Scientist: The target is the C-X-C motif chemokine 11-like protein from Cyprinidae, possibly just one domain of it: MEVEGQNKFHKGRCLCADKGVDVVLPKNIEKFEIIPPSPSCGKQEIIVTLKSTERKCLNPESKFTQNFIKRALEKI

The starting binder is a nanobody, numbered sequentially along its chain: QVQLVESGGGLVQAGGSLRLSCAASRRLDSFNPIAWFRQAPGKEREFVAKILIIFDSTTYGDSVKGRFTISRDKGKNTVYLQMDSLKPEDTAVYYCAALVGGRVSVDRGEADYWGQGTQVTVSS

Modelled complex:
């Protein structure tokens, strides 16, 4: 059986099944992680853990995501 | 284990240019951000420039805007700091620093890894 879309994901299995959400309420975010590329996923992924303990993927291309990450890392 | 090694420091006349390199022991896309800091004797460490690899975006300290350019080589695990129009007040030890993966605690302004530093001296 051929699974064309799934075959792409199987070769580069990533934690995020899709591009992720465009926005979350910043006050709900407990932490975030930027997952580097790996043999199982050729792209960087951004995952937030909410205070509810739910994990969500953020869309790296969204304005919210880029602003949130840039602000969070501004003090480095 | 991550290692950052700075190179390219030295003596240069005011108005001159110098290019610093920061060689990382891992792929650059393991880090967000990679940054340059500097510290002159008796002064606090000062932010110089950073590149946020995930977005390929750069930010500069006010004292170096328009004179310094941070960049990277996609074929190498190396970040550069091109320093033009150098002034005596740019004299300092320059440090490369990096944060792995991004963390909520970065609001404290600390990096996970630091290089040994490279001395830049600008004579008047």
């Amino acid at each position: 059986m051929e699974v064309e879309g799934q075959n792409k994901f199987h070769k580069g299995r990533c934690l995020c099944a899709d591009k992720g959400v465009d926005v979350v309420l910043p006050k709900n975010i407990e932490k975030f992680e930027i997952i580097p590329p790996s043999p199982s996923c050729g792209k960087q992924e951004i995952i937030v853990t909410l205070k509810s303990t739910e994990r969500k993927c953020l869309n790296p291309e969204s304005k919210f995501t880029q602003n949130f990450i840039k602000r969070a890392l501004e003090k480095i | 284990q991550v290692q950052l090694v700075e190179s390219g420091g030295g003596l240069v006349q005011a108005g001159g240019s110098l290019r610093l390199s920061c060689a990382a022991s891992r792929r650059l896309d393991s880090f967000n951000p990679i940054a340059w800091f500097r510290q002159a004797p008796g002064k606090e460490r000062e932010f110089v420039a950073k590149i946020l690899i995930i977005f390929d975006s750069t930010t500069y300290g006010d004292s170096v805007k328009g004179r310094f350019t941070i960049s990277r080589d996609k074929g190498k695990n190396t970040v550069y700091l091109q320093m033009d129009s150098l002034k005596p007040e740019d004299t300092a030890v320059y440090y490369c620093a990096a944060l792995v993966g991004g963390r909520v605690s970065v609001d404290r302004g600390e990096a996970d890894y630091w290089g040994q530093g490279t001395q830049v001296t600008v004579s008047s």

Colleague: All structures and outcomes here are computed, so experiments might show something different.

Scientist: The first design is S30G, in the binder's CDR1, where Ser30 only grazes the target's Pro36. What does it do to predicted affinity?

Colleague: Lowers it, and the model cannot place this binder reliably. So faint a contact hardly explains that, though glycine may make the loop too flexible. The starting sequence remains the template, the design we build on.

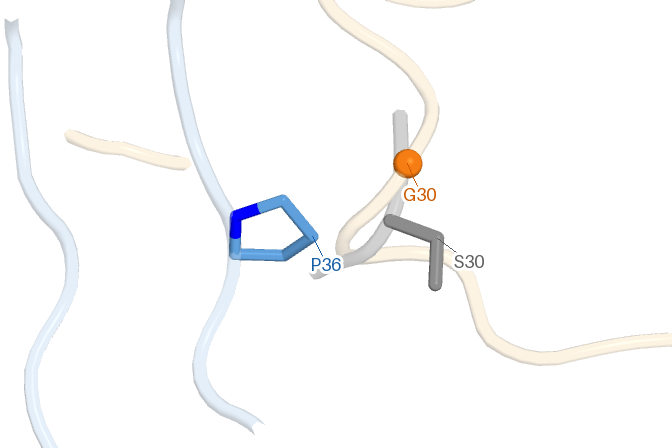
The binder's S30G beside the target's Pro36, with the old side chain gray, the new one orange and target residues blue. Throughout, dashed lines are the polar contacts of just the one model drawn; the discussion ignores those that don't recur across predictions.

Scientist: Next, S30D comes with G109V in CDR3, where Gly109 skims the target's Lys75 and Ile76. Predicted gain, loss or no change?

Colleague: Gain, so this becomes the template. Asp30 still only grazes Pro36, while Val109 rests against the target's Leu73. The binder's Val106 also picks up the target's Ile29 and Glu30, including a backbone hydrogen bond to the latter. A better-seated CDR3 is plausible, but neither substitution can take the credit alone.

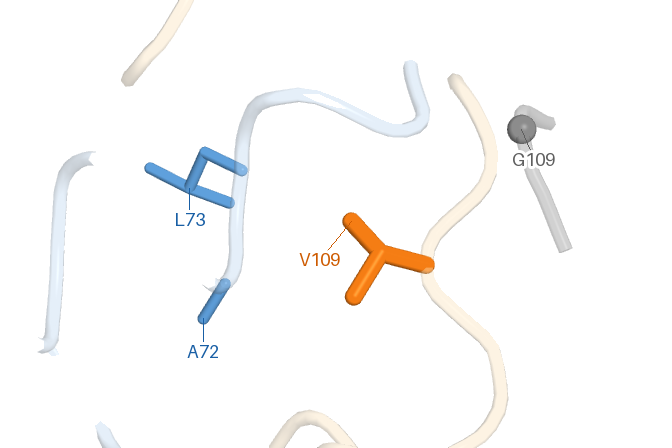
G109V near the target's Ala72 and Leu73, with the old binder laid onto the new pose.

Scientist: Besides that backbone bond, Val106 now nestles among the target's Ile29, Glu30, Phe32 and Phe68. Does V106A strengthen or weaken the modelled complex?

Colleague: Weakens it greatly. Alanine merely brushes the target's Glu30, Lys31 and Phe32, and the binder's Gly101 loses a backbone bond to the target's Ile34. Valine's branched side chain probably fills a hydrophobic patch that a lone methyl cannot.

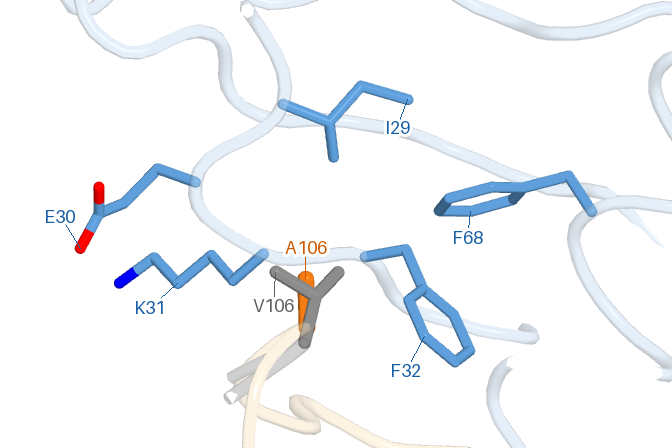
V106A among the target's Ile29, Glu30, Lys31, Phe32 and Phe68.

Scientist: In CDR3, Arg103 lies against the target's Glu33 and hydrogen-bonds to its Thr49, close to its like-charged Arg55. How does R103E affect expected affinity?

Colleague: Raises it, and the template takes it on. Glu103 keeps the Thr49 bond and adds contact with the target's Lys31. It now has a like charge nearby in Glu33, but sitting by Lys31 and shedding the repulsion from Arg55 seem to outweigh that.

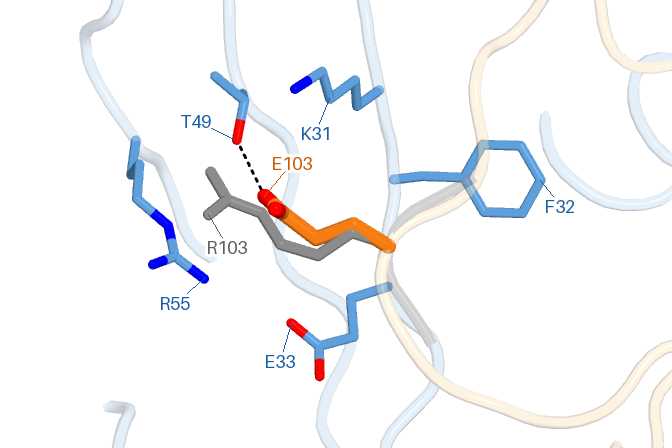
R103E with the target's Lys31, Glu33, Thr49 and Arg55.

Scientist: Nearby, the binder's Ser105 lightly touches the target's Glu30, Lys31 and Phe32. Is S105R a computed gain, loss or neither?

Colleague: No real change, so serine stays. Arg105 forms a salt bridge with Glu30, but the cost of ordering and desolvating a long charged side chain may cancel the benefit.

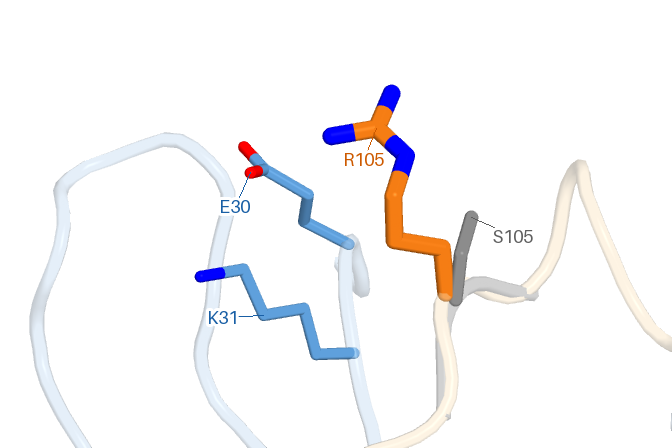
S105R beside the target's Glu30 and Lys31.

Scientist: In CDR1, Pro33 sits against the target's Leu73 and Ile76. Is the predicted complex stronger or weaker with P33V?

Colleague: Much stronger, making this the new template. Val33 touches the same pair, so the difference may lie in how its surroundings settle. The binder's framework Phe37 meets Ile76, its Val109 regains Leu73, and its Glu103 forms a salt bridge with the target's Lys31 while escaping the repulsion from Glu33.

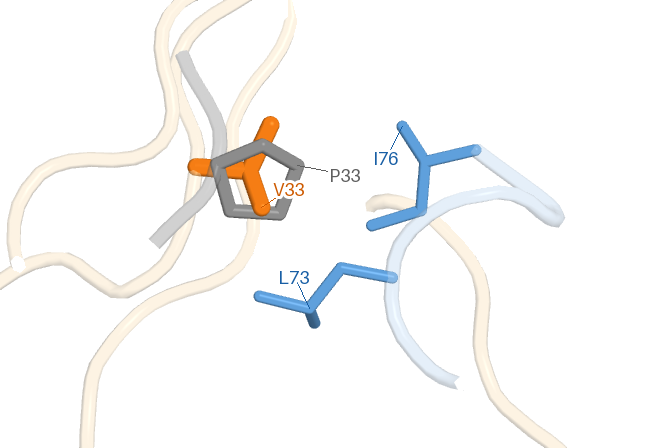
P33V against the target's Leu73 and Ile76.

Scientist: Now V33A comes with L99T. Val33 holds the target's Leu73 and Ile76, and Leu99 in CDR3 also leans on Ile76. What happens to predicted affinity?

Colleague: It falls sharply. Thr99 still reaches Ile76, but Ala33 hardly meets either partner, and the binder's Lys50 and Val109 lose their hold on Ile76. Both substitutions remove hydrophobic bulk from one cluster, so either could be responsible.

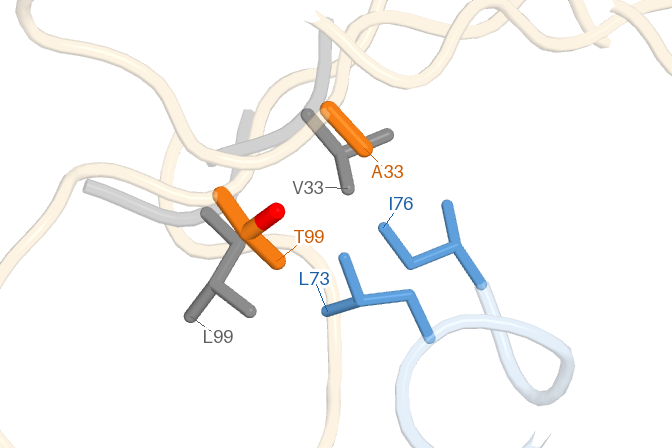
V33A and L99T near the target's Leu73 and Ile76.

Scientist: Gly102, in CDR3, has only faint contact with the target's Phe32 and Glu33. Gain, loss or no change from G102R in the model?

Colleague: A large loss. Arg102 forms a salt bridge with Glu33 and touches the target's Ile35, but the binder's Glu103 loses its Thr49 bond, and its Phe37 and Val109 lose hydrophobic contacts. The loop may need glycine's small size or backbone freedom here.

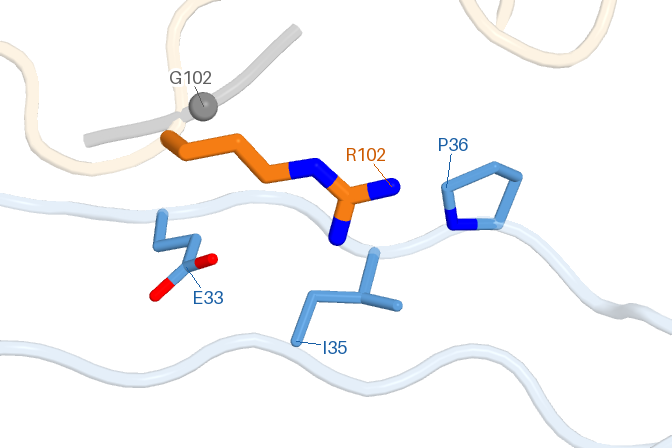
G102R with the target's Glu33, Ile35 and Pro36.

Scientist: Take D29Y with V106K. In CDR1, Asp29 grazes the target's Pro36, while Val106 occupies the patch around the target's Ile29, Phe32 and Phe68. Do they strengthen or weaken the modelled complex?

Colleague: Weaken it considerably. Tyr29 lies against Pro36, and Lys106 keeps Phe68 and the Glu30 backbone bond while adding hydrogen bonds to the target's Pro26, Ile29 and Lys75. But it gives up the packing against Ile29 and Phe32. Polar bonds may be poor compensation, although the tyrosine could share the blame.

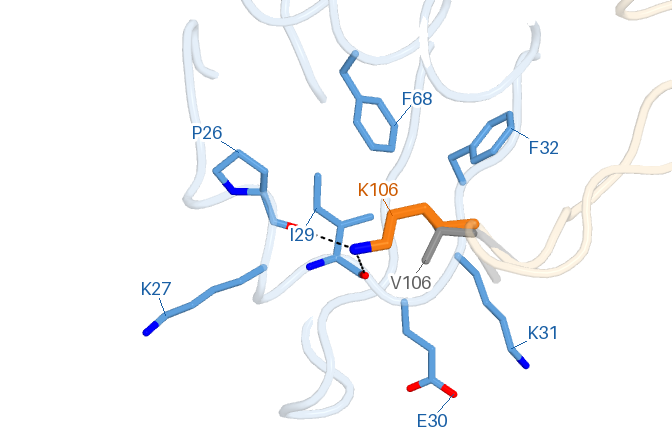
V106K near the target's Pro26, Ile29, Glu30, Phe32 and Phe68.

Scientist: In CDR2, Ile54 contacts the target's Ile34, Gln44 and Ile46, and Phe55 covers its Gln66, Ile69 and Lys70. What do I54T and F55Y together do to expected affinity?

Colleague: Lower it a great deal. Thr54 retains only Gln44, and Tyr55 only Ile69. Pulling away from two isoleucines is a likely cost of the smaller, polar threonine, but this pair doesn't separate the effects.

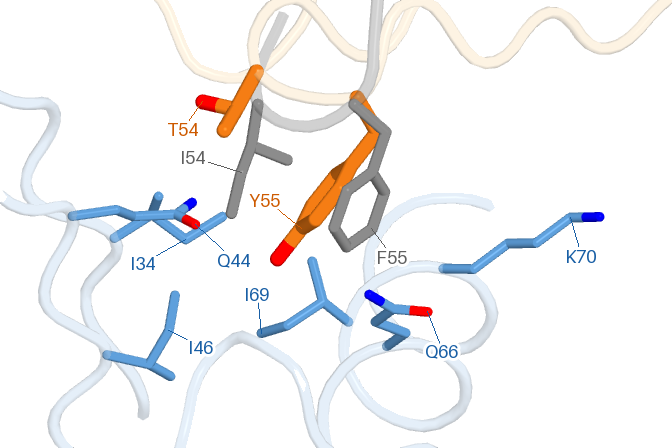
I54T and F55Y with the target's Ile34, Gln44, Ile46, Gln66, Ile69 and Lys70.

Scientist: Back at the binder's Gly102, which skims the target's Phe32 and Glu33, is G102L a predicted gain, loss or neither?

Colleague: A heavy loss. Leucine scarcely reaches Glu33, and despite some new contacts elsewhere, the binder's Phe37 leaves the target's Ile76 and its Ile54 leaves Ile34. Charged and hydrophobic replacements both fare badly, suggesting that glycine itself matters.

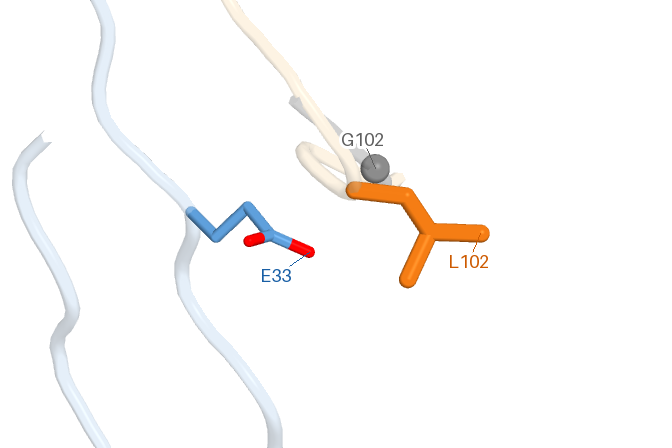
G102L beside the target's Glu33.

Scientist: Now F55Y is paired with V109D. Phe55 covers the target's Gln66, Ile69 and Lys70, and Val109 meets its Leu73 and Ile76. Is the computed complex stronger or weaker?

Colleague: Neither, so the template stands. Tyr55 keeps Gln66 and Ile69 and hydrogen-bonds to the backbone of the target's Pro60, while Asp109 only brushes Lys75 and Ile76. The effects may offset each other, or both may be small. Since tyrosine can be tolerated, suspicion for the earlier loss leans toward I54T.

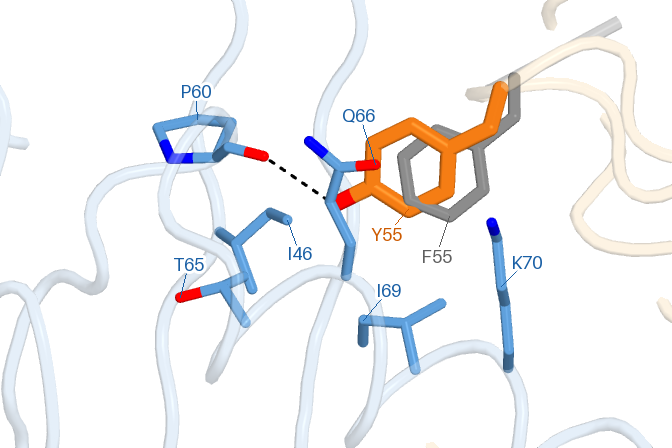
F55Y near the target's Pro60, Gln66, Ile69 and Lys70.

Scientist: Glu110, in CDR3, makes glancing contact with the target's Ile76. What does E110R do to predicted affinity?

Colleague: Nothing meaningful, and glutamate stays. Arginine is just as peripheral, though the binder's Val109 adds contact with the target's Phe32. Charge probably matters little at this edge.

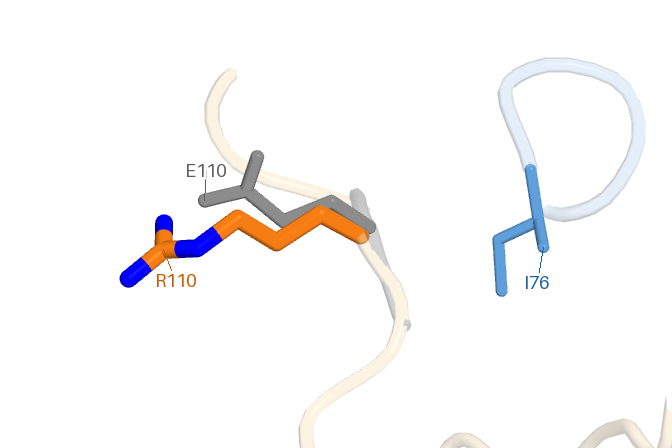
E110R beside the target's Ile76.

Scientist: Consider E103D with V106Q. Glu103 bonds to the target's Lys31 and Thr49, and Val106 sits among its Ile29, Glu30, Phe32 and Phe68. Modelled gain, loss or no change?

Colleague: A large loss, with no binding arrangement reliable enough to read contacts from. Shortening one apparent anchor while making another polar may leave CDR3 with too little grip.

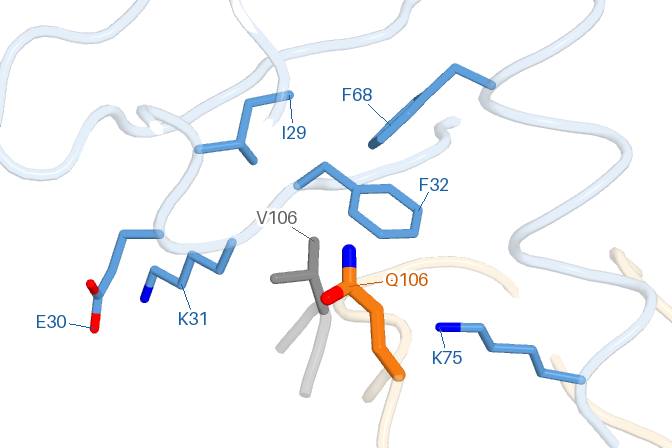
V106Q with the target's Ile29, Glu30, Phe32 and Phe68.

Scientist: What about V33G with F55Q? Val33 contacts the target's Leu73 and Ile76, and Phe55 its Gln66, Ile69 and Lys70. Do they strengthen or weaken the predicted complex?

Colleague: Weaken it markedly. Gly33 hardly reaches Ile76, Gln55 keeps only Ile69, and the binder's Ile54 slips off the target's Ile46. Both substitutions strip nonpolar surface from along the target's helix, which probably explains the drop, though their shares are unknown.

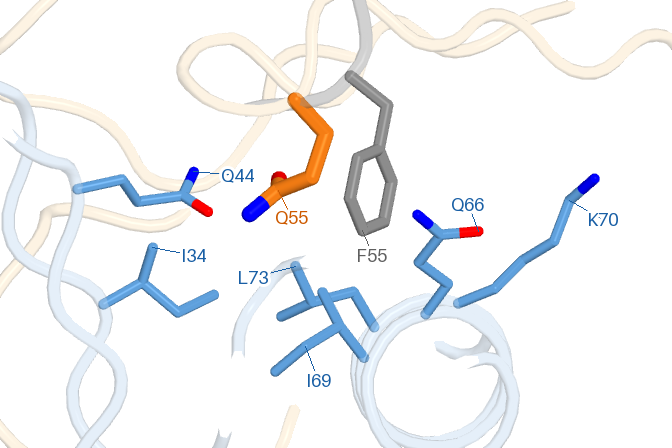
F55Q near the target's Gln66, Ile69 and Lys70.

Scientist: And E103D alone? Glu103 has its salt bridge to the target's Lys31 and its hydrogen bond to Thr49. How does expected affinity respond?

Colleague: It drops steeply. Asp103 still touches Lys31 but makes neither bond, and it sits near the target's negative Glu33. The charge is unchanged, so glutamate's extra methylene seems to supply essential reach.

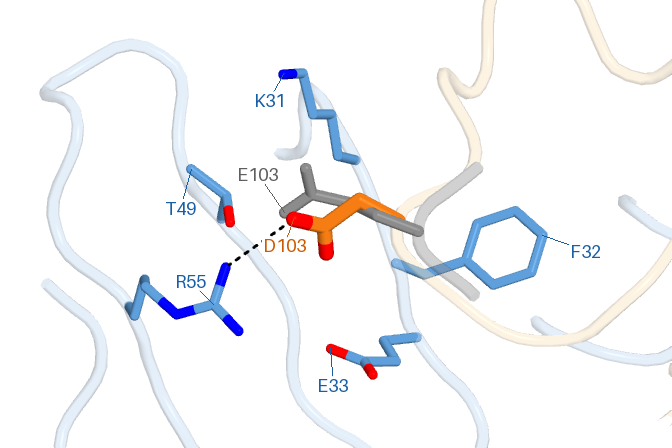
E103D with the target's Lys31, Glu33, Thr49 and Arg55.

Scientist: Then there is V33L with E103R. Val33 rests on the target's Leu73 and Ile76, and Glu103 links its Lys31 and Thr49. Predicted gain, loss or no change?

Colleague: A large loss. Leu33 keeps both partners. Arg103 forms a salt bridge with the target's Glu33, but abandons Lys31 and Thr49 and again approaches the target's Arg55. That fits the earlier preference for glutamate, although leucine's extra bulk may also cost something.

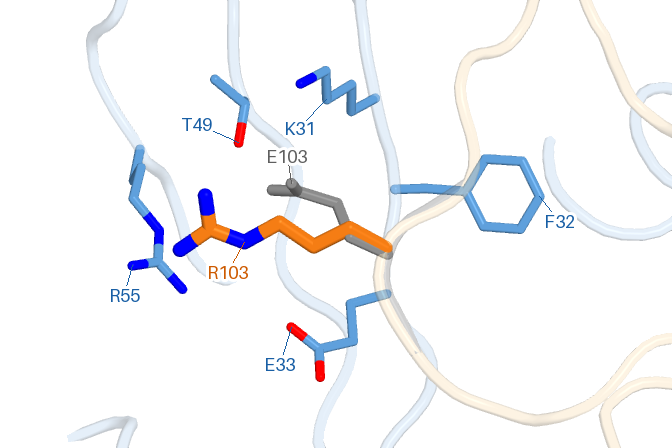
E103R with the target's Lys31, Glu33, Thr49 and Arg55.

Scientist: In CDR2, Lys50 hydrogen-bonds to the backbone of the target's Leu73, Glu74 and Ile76, while Ser105 in CDR3 brushes its Glu30 and Lys31. Do K50G and S105L strengthen or weaken the modelled complex?

Colleague: Weaken it substantially. Leu105 settles against Lys31, but Gly50 has no lasting contact, and the binder's Val33, Ile54 and Phe55 each lose a partner. Lysine's positive tip suits the backbone carbonyls at a helix end, so its removal is the likelier cause, though it isn't isolated.

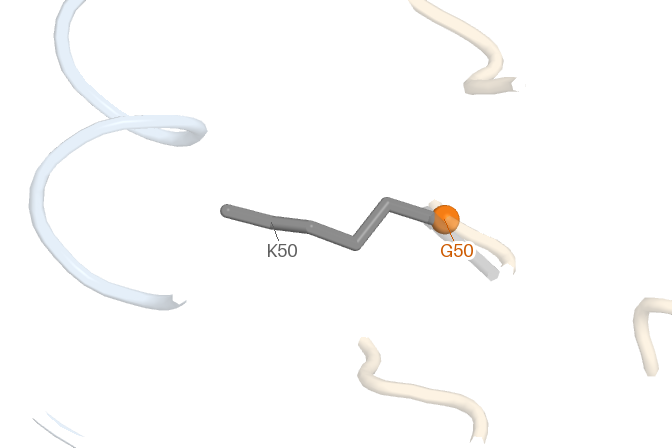
K50G, with the old binder laid onto the new pose and no target residue close enough to draw.

Scientist: Which design comes out best overall?

Colleague: The template carrying S30D, P33V, R103E and G109V. It is predicted to bind far better than the start, with a confidently modelled interface. Its sequence is: QVQLVESGGGLVQAGGSLRLSCAASRRLDDFNVIAWFRQAPGKEREFVAKILIIFDSTTYGDSVKGRFTISRDKGKNTVYLQMDSLKPEDTAVYYCAALVGGEVSVDRVEADYWGQGTQVTVSS

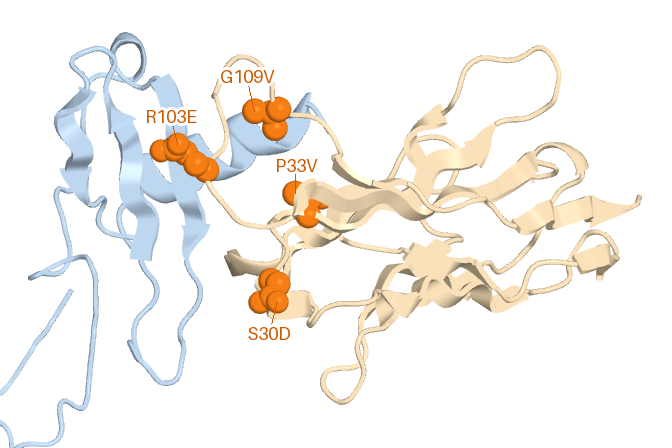
The whole final complex, with the target pale blue, the binder pale orange and side chains that differ from the start as orange spheres.

Scientist: So what does this target want from a binder?

Colleague: The predictions favor a grip on both its strands and its final helix. On the strand side, they favor a compact hydrophobic valine at binder position 106, against the target's Ile29, Phe32 and Phe68, with backbone bonds from the binder's Val104 and Val106 to the target's Phe32 and Glu30. Binder position 103 does best with glutamate, long enough to reach the target's Lys31 and Thr49, and position 102 with glycine.

Along the helix, they favor valine at binder position 33, in a hydrophobic cluster with Phe37, Leu99 and Val109 around the target's Leu73 and Ile76. On evidence from paired substitutions only, they also favor the binder's Lys50 at the helix end, an aromatic ring at 55 over the target's Ile69, and Ile54 against the target's Ile34 and Ile46.

The predictions argue against shrinking the hydrophobic anchors or making them polar, shortening Glu103, adding a side chain at 102 or putting glycine at 30. Arginine at binder position 105 or 110 brings no predicted benefit, and a new salt bridge is no reason to give up existing packing.